# Mutating an antibody Fv against a bacterial SnoaL-like protein

The target is a bacterial SnoaL-like domain-containing protein, and the sequence shown may be one domain of it. Its site spans loops, helix and strands, mixing aromatic side chains with charged ones. The binder is an antibody Fv, numbered sequentially along each chain. All structures and binding outcomes here come from computation, not experiment.

Target sequence: MSKLIIQKFITAANSYDTQTVLDLFATDAVIDDVSVGENFEGLAGIKKYITTFFFGYHTKTELLSLEHTETGKILAKVDFTGDFGHETGGLEFRFNEAGLITIINAFLD

Starting Fv: VH: QVQLVQSGAEVKKPGSSVKVSCKASGSSSKGMTISWVRQAPGQGLEYLGIIEIVYGITNYNEKFKGRVTITADKSTSTAYMELSSLRSEDTAVYYCARGFMLEGYFSFSFNVWGQGTMVTVSS VL: DVVMTQSPLSLPVTLGQPASISCRSSQSLVDDDGDTLLYWFQQRPGQSPRRLIYKASNRSSGVPDRFSGSGSGTDFTLKISRVEAEDVGVYYCMQGISLTPTFGQGTKLEIK

Predicted starting complex, target first:
């Protein structure tokens, strides 16, 4: 169930639990943060992204809403707080048939 | 769209200081770094230093250490570069360029550049 | 400091013909993760630099596919498969492996 997986992602990220976060991803998954200018590919890239942008800034993510945007895509509207202050935005998730995350598109409001 | 917008051109006398600003828009402050790179007329590119804007972590090219100071205001996503004891050879266009600090290490990706700030040092 | 050496420094090219720019570093640019921290920038006349290639071979978003980067270790090449008038400018390689990034001297590409 895709909503349960998104909730697990947020809980593991808020607990700074690297392996539990990585276990939710397909091995060839990608995180695309439009502000960064490069993709974070595979489990190594995803680890680098979460350790930098979530763990390194003590990010706490609050889920505000979930919305199906297209078949297989779910937009999580989120509130981020951490050492950077406060930001709101979205994480758009895509899943494979096994229920693993294949893509996250990250953006700010 | 991520953009870096710099302050306007400056004309300075030798021995004075200049402070150039670089405001980032359209991106998160998380992990963001701003680097400063200059180009004297007709010359190549020369790195001066970098700041990670949330924690204020800096690194300077040793050639400029002692004359260059880089600061940031995370609330406005703005970095500042101040160059002191100006000489005529400091006449250049000063660029800011964006990168990231990834897992505690600077990434000098320079994926976005400011428009440049001309600093002219003359008597 | 890591020394970056470009050749040629001046590159006149006929429109529609290929161009190739070489960059050599004084030490390996491969980091602990196996990434090659070599970057290519284009500076058109009167403009800011623009990143073309990151990590030796990856094209930045919006860069035409006629640009490609290759190489490993200490020897790198930027290729333009068919030069267009808009490609006039100076091309710089840069290393990002040390705490002090350094650039090549630049290669001025001109249409002859």
């Amino acid at each position: 169930m895709s909503k349960l997986i998104i909730q697990k992602f947020i809980t593991a990220a808020n607990s700074y639990d690297t392996q539990t976060v990585l276990d939710l991803f397909a091995t060839d998954a990608v995180i695309d943060d439009v502000s960064v200018g490069e993709n974070f590919e595979g489990l190594a890239g995803i680890k680098k992204y979460i350790t930098t942008f979530f763990f390194g800034y003590h990010t706490k993510t609050e889920l505000l809403s979930l919305e199906h945007t297209e078949t297989g895509k779910i937009l999580a509207k989120v509130d981020f707080t951490g050492d950077f202050g406060h930001e709101t935005g979205g994480l758009e998730f895509r899943f494979n048939e096994a229920g693993l995350i294949t893509i996250i598109n990250a953006f700010l409001d | 769209q991520v953009q870096l917008v710099q302050s306007g051109a400056e004309v300075k006398k030798p021995g004075s200081s200049v402070k150039v600003s670089c405001k980032a828009s359209g991106s998160s402050s998380k992990g963001m770094t701003i680097s400063w790179v200059r180009q004297a007329p007709g010359q190549g590119l020369e790195y001066l230093g970098i700041i990670e804007i949330v924690y204020g972590i800096t690194n300077y090219n040793e050639k400029f250490k002692g004359r260059v100071t880089i600061t940031a205001d995370k609330s406005t996503s703005t970095a500042y570069m101040e160059l002191s004891s100006l000489r005529s050879e400091d006449t250049a266009v000063y660029y800011c360029a964006r990168g990231f600090m990834l897992e505690g290490y600077f990434s000098f990706s320079f994926n976005v550049w400011g428009q440049g700030t001309m600093v002219t040092v003359s008597s | 400091d890591v020394v970056m050496t470009q050749s040629p420094l001046s590159l006149p090219v006929t429109l529609g013909q290929p161009a190739s720019i070489s960059c050599r570093s004084s030490q390996s640019l491969v980091d602990d993760d196996g990434d090659t921290l070599l970057y290519w920038f284009q500076q058109r006349p009167g403009q800011s630099p623009r990143r073309l290639i990151y990590k030796a071979s990856n094209r930045s978003s919006g860069v035409p596919d006629r640009f490609s980067g290759s190489g490993s270790g200490t020897d790198f090449t930027l290729k333009i498969s068919r030069v267009e008038a808009e490609d006039v400018g100076v091309y710089y390689c840069m290393q990002g492996i040390s705490l002090t990034p350094t650039f090549g001297q630049g290669t001025k590409l001109e249409i002859k």

Binder residues are labelled heavy or light, and all others belong to the target. Each mutant is built on the running best and compared with it.

## Heavy Lys30Arg + heavy Tyr55Arg

Combining heavy Lys30Arg in CDR-H1 with heavy Tyr55Arg in CDR-H2 leaves predicted binding about the same. Heavy Arg30 keeps the lysine's salt bridge to Glu87 and its packing against Phe53 and Phe84. It also reaches Tyr57 and Phe80 and hydrogen bonds to the Phe53 backbone.

Heavy Arg55 still meets Gly56 and Tyr57 but gives up the tyrosine's packing and hydrogen bond with Asp83, while heavy Glu103 loses its bond to Thr51. Gains and losses may cancel, and the pair is not kept.

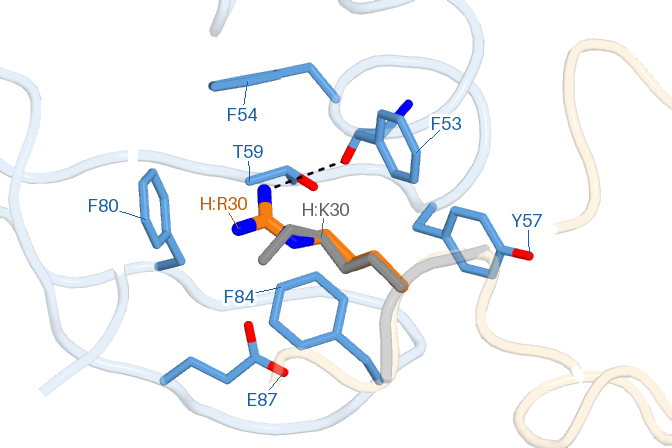
Heavy Lys30Arg near Phe53, Tyr57, Phe80, Phe84 and Glu87, with the old side chain gray, the new one orange and target residues blue. Only one of the repeated predictions is pictured each time, with dashes for its possible hydrogen bonds; the discussion ignores those that don't recur across predictions.

## Heavy Glu52Ser

With heavy Glu52Ser in CDR-H2, the modelled interface deteriorates. The glutamate lies against Tyr57 and hydrogen bonds to it, whereas serine, probably too short, makes no lasting target contact. The salt bridge from heavy Lys30 to Glu87 also disappears. New contacts from light Asp33 to Lys48 and from light Tyr54 to the Asn39 backbone apparently fail to compensate, so glutamate stays.

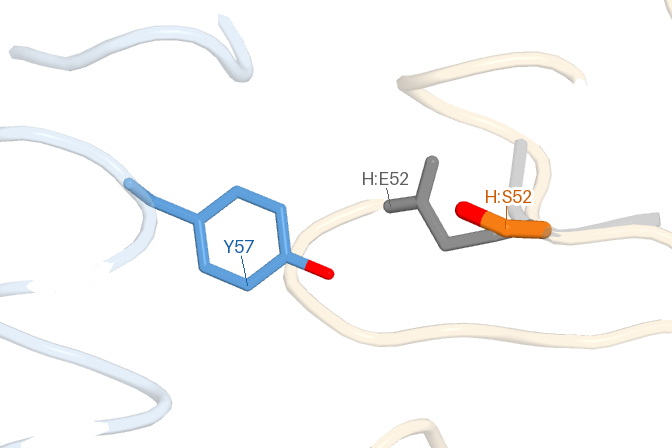
Heavy Glu52Ser beside target Tyr57.

## Light Asp33Gln

Light Asp33Gln in CDR-L1 comes out level in the prediction. A salt bridge to Lys48 becomes a hydrogen bond, suggesting that a neutral polar partner serves this lysine about as well. The starting design remains the running best.

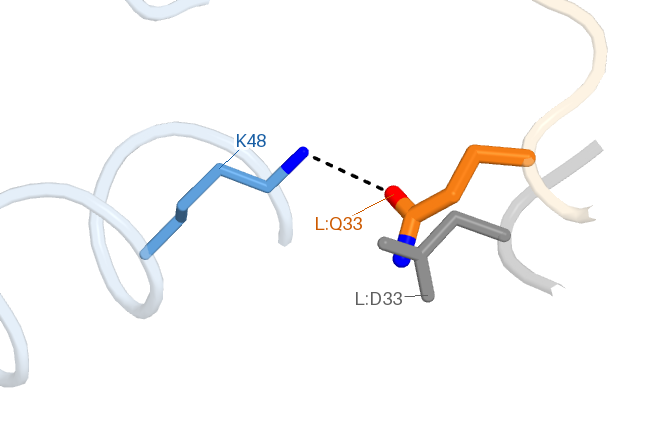
Light Asp33Gln beside target Lys48.

## Heavy Glu52Met

Predicted binding is far weaker with heavy Glu52Met. Methionine has roughly the reach of glutamate but lacks the carboxylate that can accept a hydrogen bond from Tyr57. That explanation is tentative, because this mutant cannot be placed reliably on the target and offers no new contacts to inspect. It is dropped.

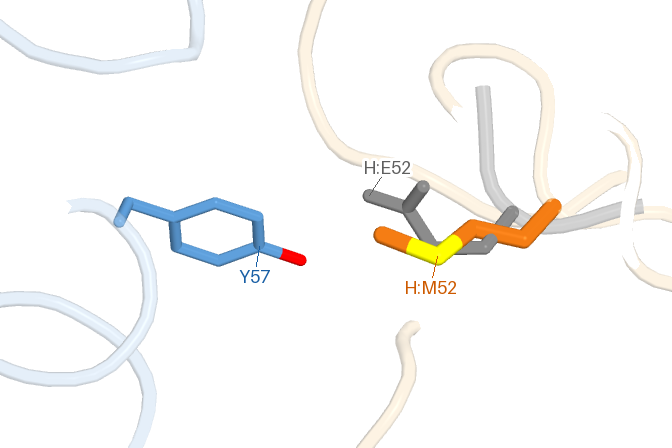
Heavy Glu52Met with target Tyr57.

## Heavy Ser27Tyr

Heavy Ser27Tyr in CDR-H1 makes little difference to expected affinity. Serine rests against Ser35, while the much larger tyrosine only grazes Ser35 and Leu108, and heavy Glu103 loses its bond to Thr51. The ring seems to find no pocket to fill, and serine is retained.

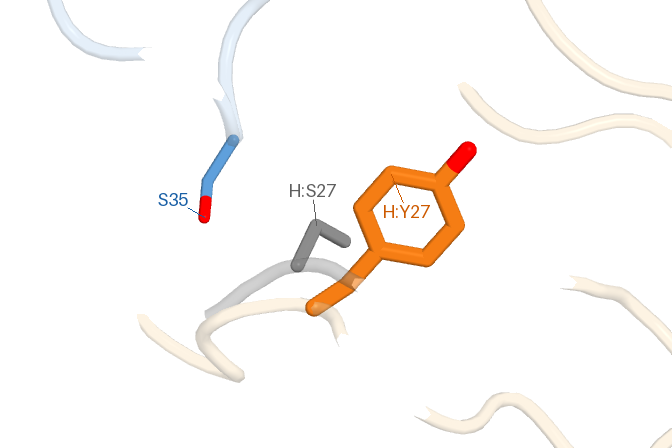
Heavy Ser27Tyr next to target Ser35.

## Light Asp33Gly

Predicted binding holds steady with light Asp33Gly. Glycine removes the salt bridge to Lys48 and supplies no contact in its place. The bridge therefore looks dispensable in this background, perhaps because light Asp35 also pairs with Lys48. The running best is unchanged.

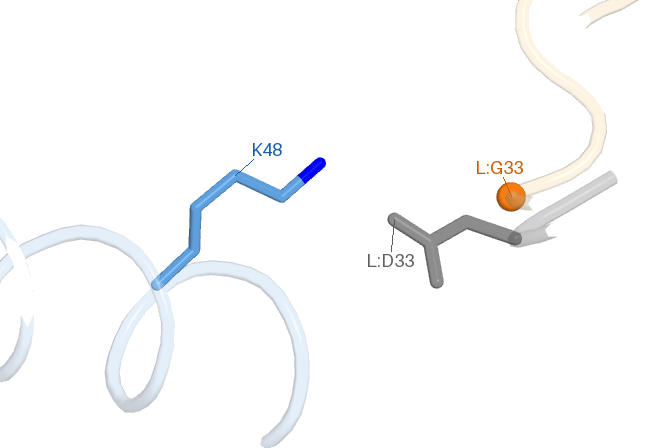
Light Asp33Gly with target Lys48.

## Heavy Lys30Arg + heavy Ser107Ile

Heavy Lys30Arg together with heavy Ser107Ile in CDR-H3 comes out ahead in the prediction. Arginine again adds Tyr57, Phe80 and a Phe53 backbone hydrogen bond to the lysine's contacts. Its flat, charged guanidinium group plausibly suits an aromatic patch bordered by Glu87. Heavy Ile107 just brushes Glu38, where serine had no stable contact, and the bond from heavy Glu103 to Thr51 is lost.

Unlike the earlier pair, this one preserves heavy Tyr55. Neither mutation is tested alone, however, so the gain belongs to the combination. Both enter the running best.

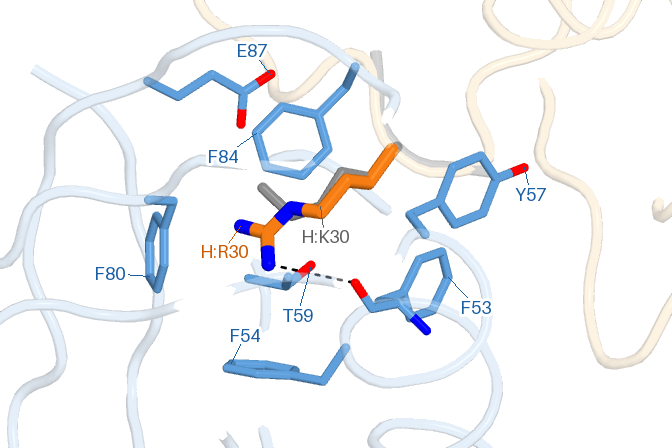
Heavy Lys30Arg among target Phe53, Tyr57, Phe80, Phe84 and Glu87.

## Heavy Glu103Gln

The prediction is essentially unchanged by heavy Glu103Gln in CDR-H3. Both residues lie against Lys48 and bond to Thr52 through their own backbone. Neither contact requires a negative charge, which may explain the tolerance. Glutamate stays.

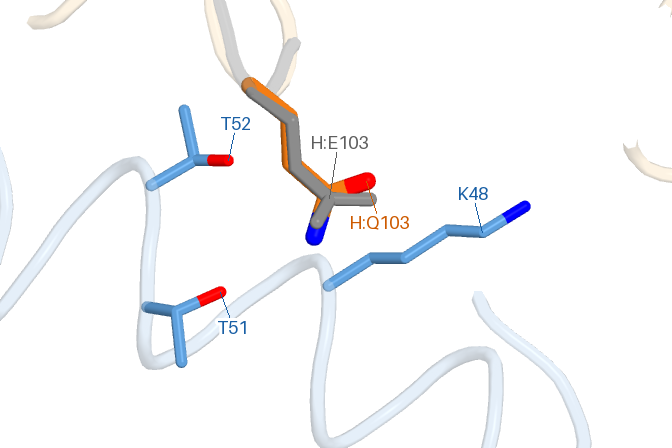
Heavy Glu103Gln near target Lys48, Thr51 and Thr52.

## Heavy Val54Tyr + heavy Phe100Tyr

Heavy Val54Tyr in CDR-H2 together with heavy Phe100Tyr in CDR-H3 is expected to reduce affinity sharply. Heavy Tyr54 keeps the valine's contacts with Tyr57 and Asp83 and bonds to the Asp83 backbone, but loses Phe84. Heavy Tyr100 retains Val36 and Glu38, adding contact with Phe40 and a hydrogen bond to Glu38.

In CDR-H1, heavy Arg30 gains a bond to Thr59, but heavy Ser27 and heavy Ser28 release Ser35, and the latter also leaves Leu108. The added bulk may shift how the Fv sits, though neither mutation can be blamed individually. Both are discarded.

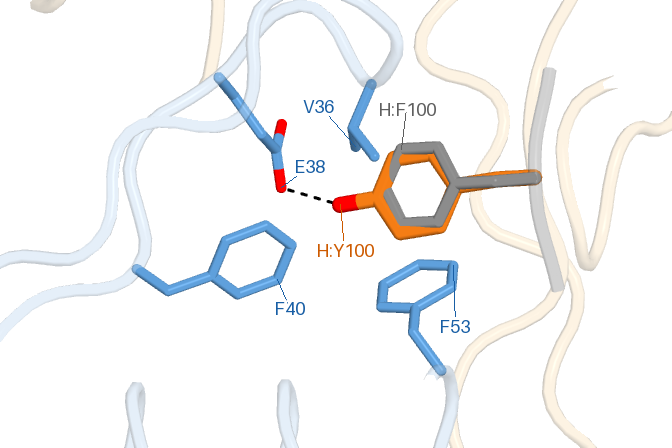
Heavy Phe100Tyr among target Val36, Glu38, Phe40 and Phe53.

## Heavy Tyr105Arg

Predicted binding is stronger with heavy Tyr105Arg in CDR-H3. Neither side chain touches the target consistently, and the only contact change is that heavy Arg30 loses its bond to the Phe53 backbone. The contacts do not explain the gain. The mutation is carried forward.

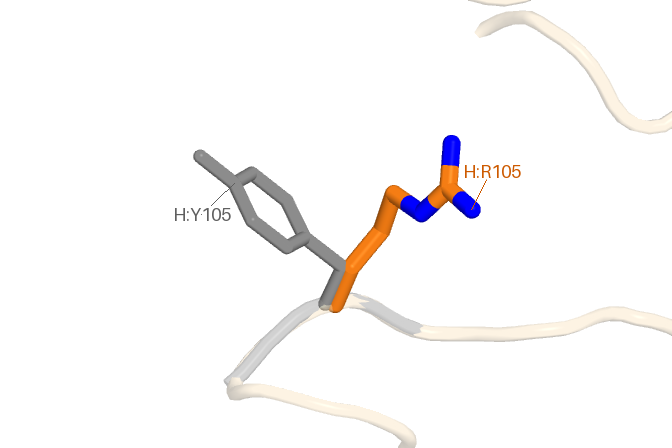
Heavy Tyr105Arg, with no target residue close enough to draw.

## Heavy Arg30Ile

Heavy Arg30Ile falls behind the running best in the prediction. Isoleucine still meets Phe53, Tyr57 and Phe84, but loses Phe80 and the Glu87 salt bridge. Neighbouring heavy Gly31 also loses its backbone bond to Tyr57. This patch appears to reward length and positive charge as well as nonpolar contact, and arginine is kept.

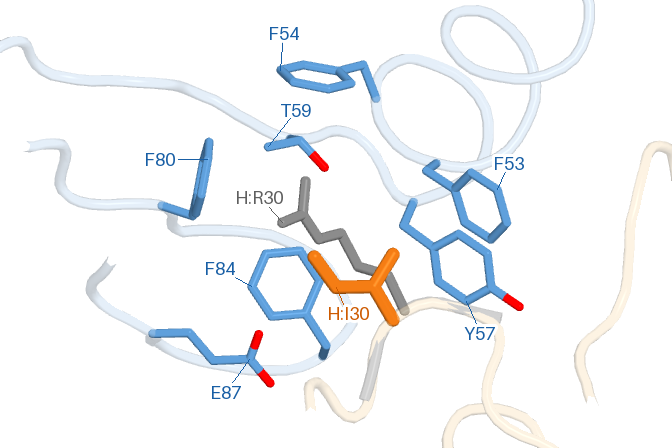
Heavy Arg30Ile among target Phe53, Tyr57, Phe80, Phe84 and Glu87.

## Heavy Asn111Phe

With heavy Asn111Phe in CDR-H3, the modelled interface improves. In the running best, asparagine only skims Ser35, Val36 and Gly37, whereas phenylalanine settles against all three. A broad ring probably covers this stretch of small loop residues better than a short amide does. This mutant becomes the running best.

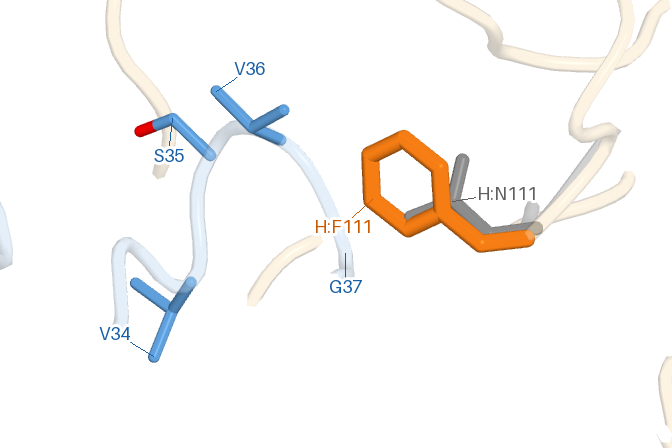
Heavy Asn111Phe beside target Val34, Ser35, Val36 and Gly37.

## Heavy Glu52Tyr

Heavy Glu52Tyr comes out far behind in the prediction. Tyrosine still hydrogen bonds to Tyr57 but no longer packs against it. Nearby, heavy Val54 loses Asp83 and Phe84, and heavy Tyr55 loses its bond to the Gly56 backbone. The ring probably displaces CDR-H2, outweighing new bonds from heavy Ser29 to Glu87 and from heavy Arg30 to the Phe53 backbone. Glutamate is retained.

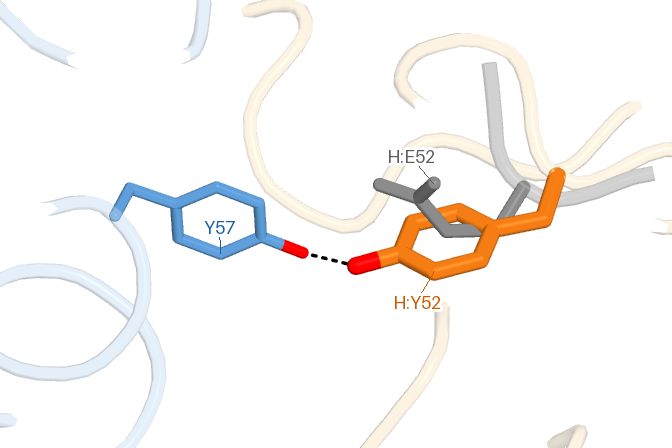
Heavy Glu52Tyr next to target Tyr57.

## Heavy Ser27Thr

Expected affinity stays about the same with heavy Ser27Thr. Packing against Ser35 gives way to a hydrogen bond with it, apparently an even trade between two small hydroxyl side chains. The mutation is not carried forward.

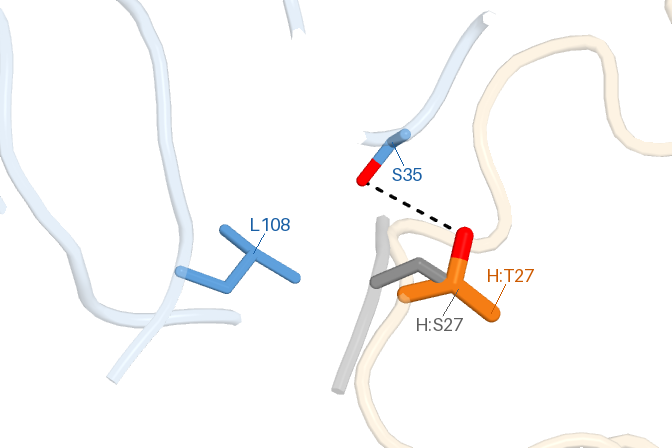
Heavy Ser27Thr near target Ser35 and Leu108.

## The final design

The overall best carries heavy Lys30Arg + heavy Tyr105Arg + heavy Ser107Ile + heavy Asn111Phe, with the light chain unchanged. Its predicted binding is far stronger than that of the start, and its interface is modelled with confidence.

Final Fv: VH: QVQLVQSGAEVKKPGSSVKVSCKASGSSSRGMTISWVRQAPGQGLEYLGIIEIVYGITNYNEKFKGRVTITADKSTSTAYMELSSLRSEDTAVYYCARGFMLEGRFIFSFFVWGQGTMVTVSS VL: DVVMTQSPLSLPVTLGQPASISCRSSQSLVDDDGDTLLYWFQQRPGQSPRRLIYKASNRSSGVPDRFSGSGSGTDFTLKISRVEAEDVGVYYCMQGISLTPTFGQGTKLEIK

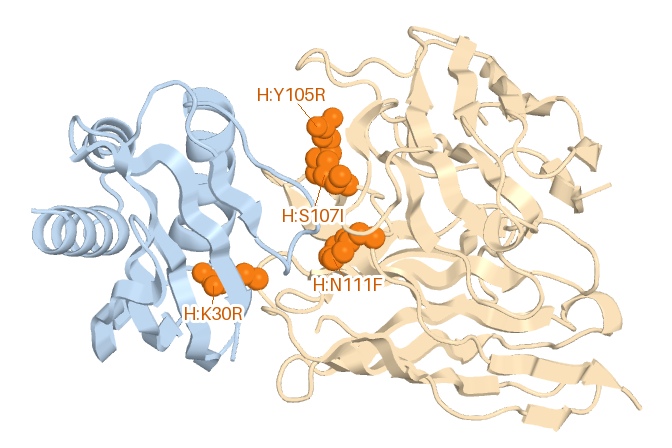
The whole final complex, with the target pale blue, the binder pale orange and side chains that differ from the start as orange spheres.

## What this target wants from a binder

The predictions favor an interface carried mainly by the heavy chain. At heavy 30 they favor a long, positive side chain, with arginine spanning Phe53, Tyr57, Phe80 and Phe84 while pairing with Glu87. Heavy Glu52 both packs and bonds with Tyr57, and compact heavy Val54 and aromatic heavy Tyr55 extend that contact to Asp83.

In CDR-H3, the preferred model puts a phenylalanine at heavy 111 against Ser35 to Gly37, with nonpolar heavy Phe100 and heavy Leu102 around Phe40. Heavy Arg105 is favored for reasons the contacts leave open, and heavy Ile107 is supported only alongside heavy Arg30. Heavy 27, heavy 103 and light 33 tolerate the replacements tried, without predicted gain.

The predictions argue against serine, methionine or tyrosine at heavy 52, isoleucine at heavy 30, and paired tyrosines at heavy 54 and 100. They also suggest avoiding bulk that adds hydrogen bonds at the cost of neighbouring packing.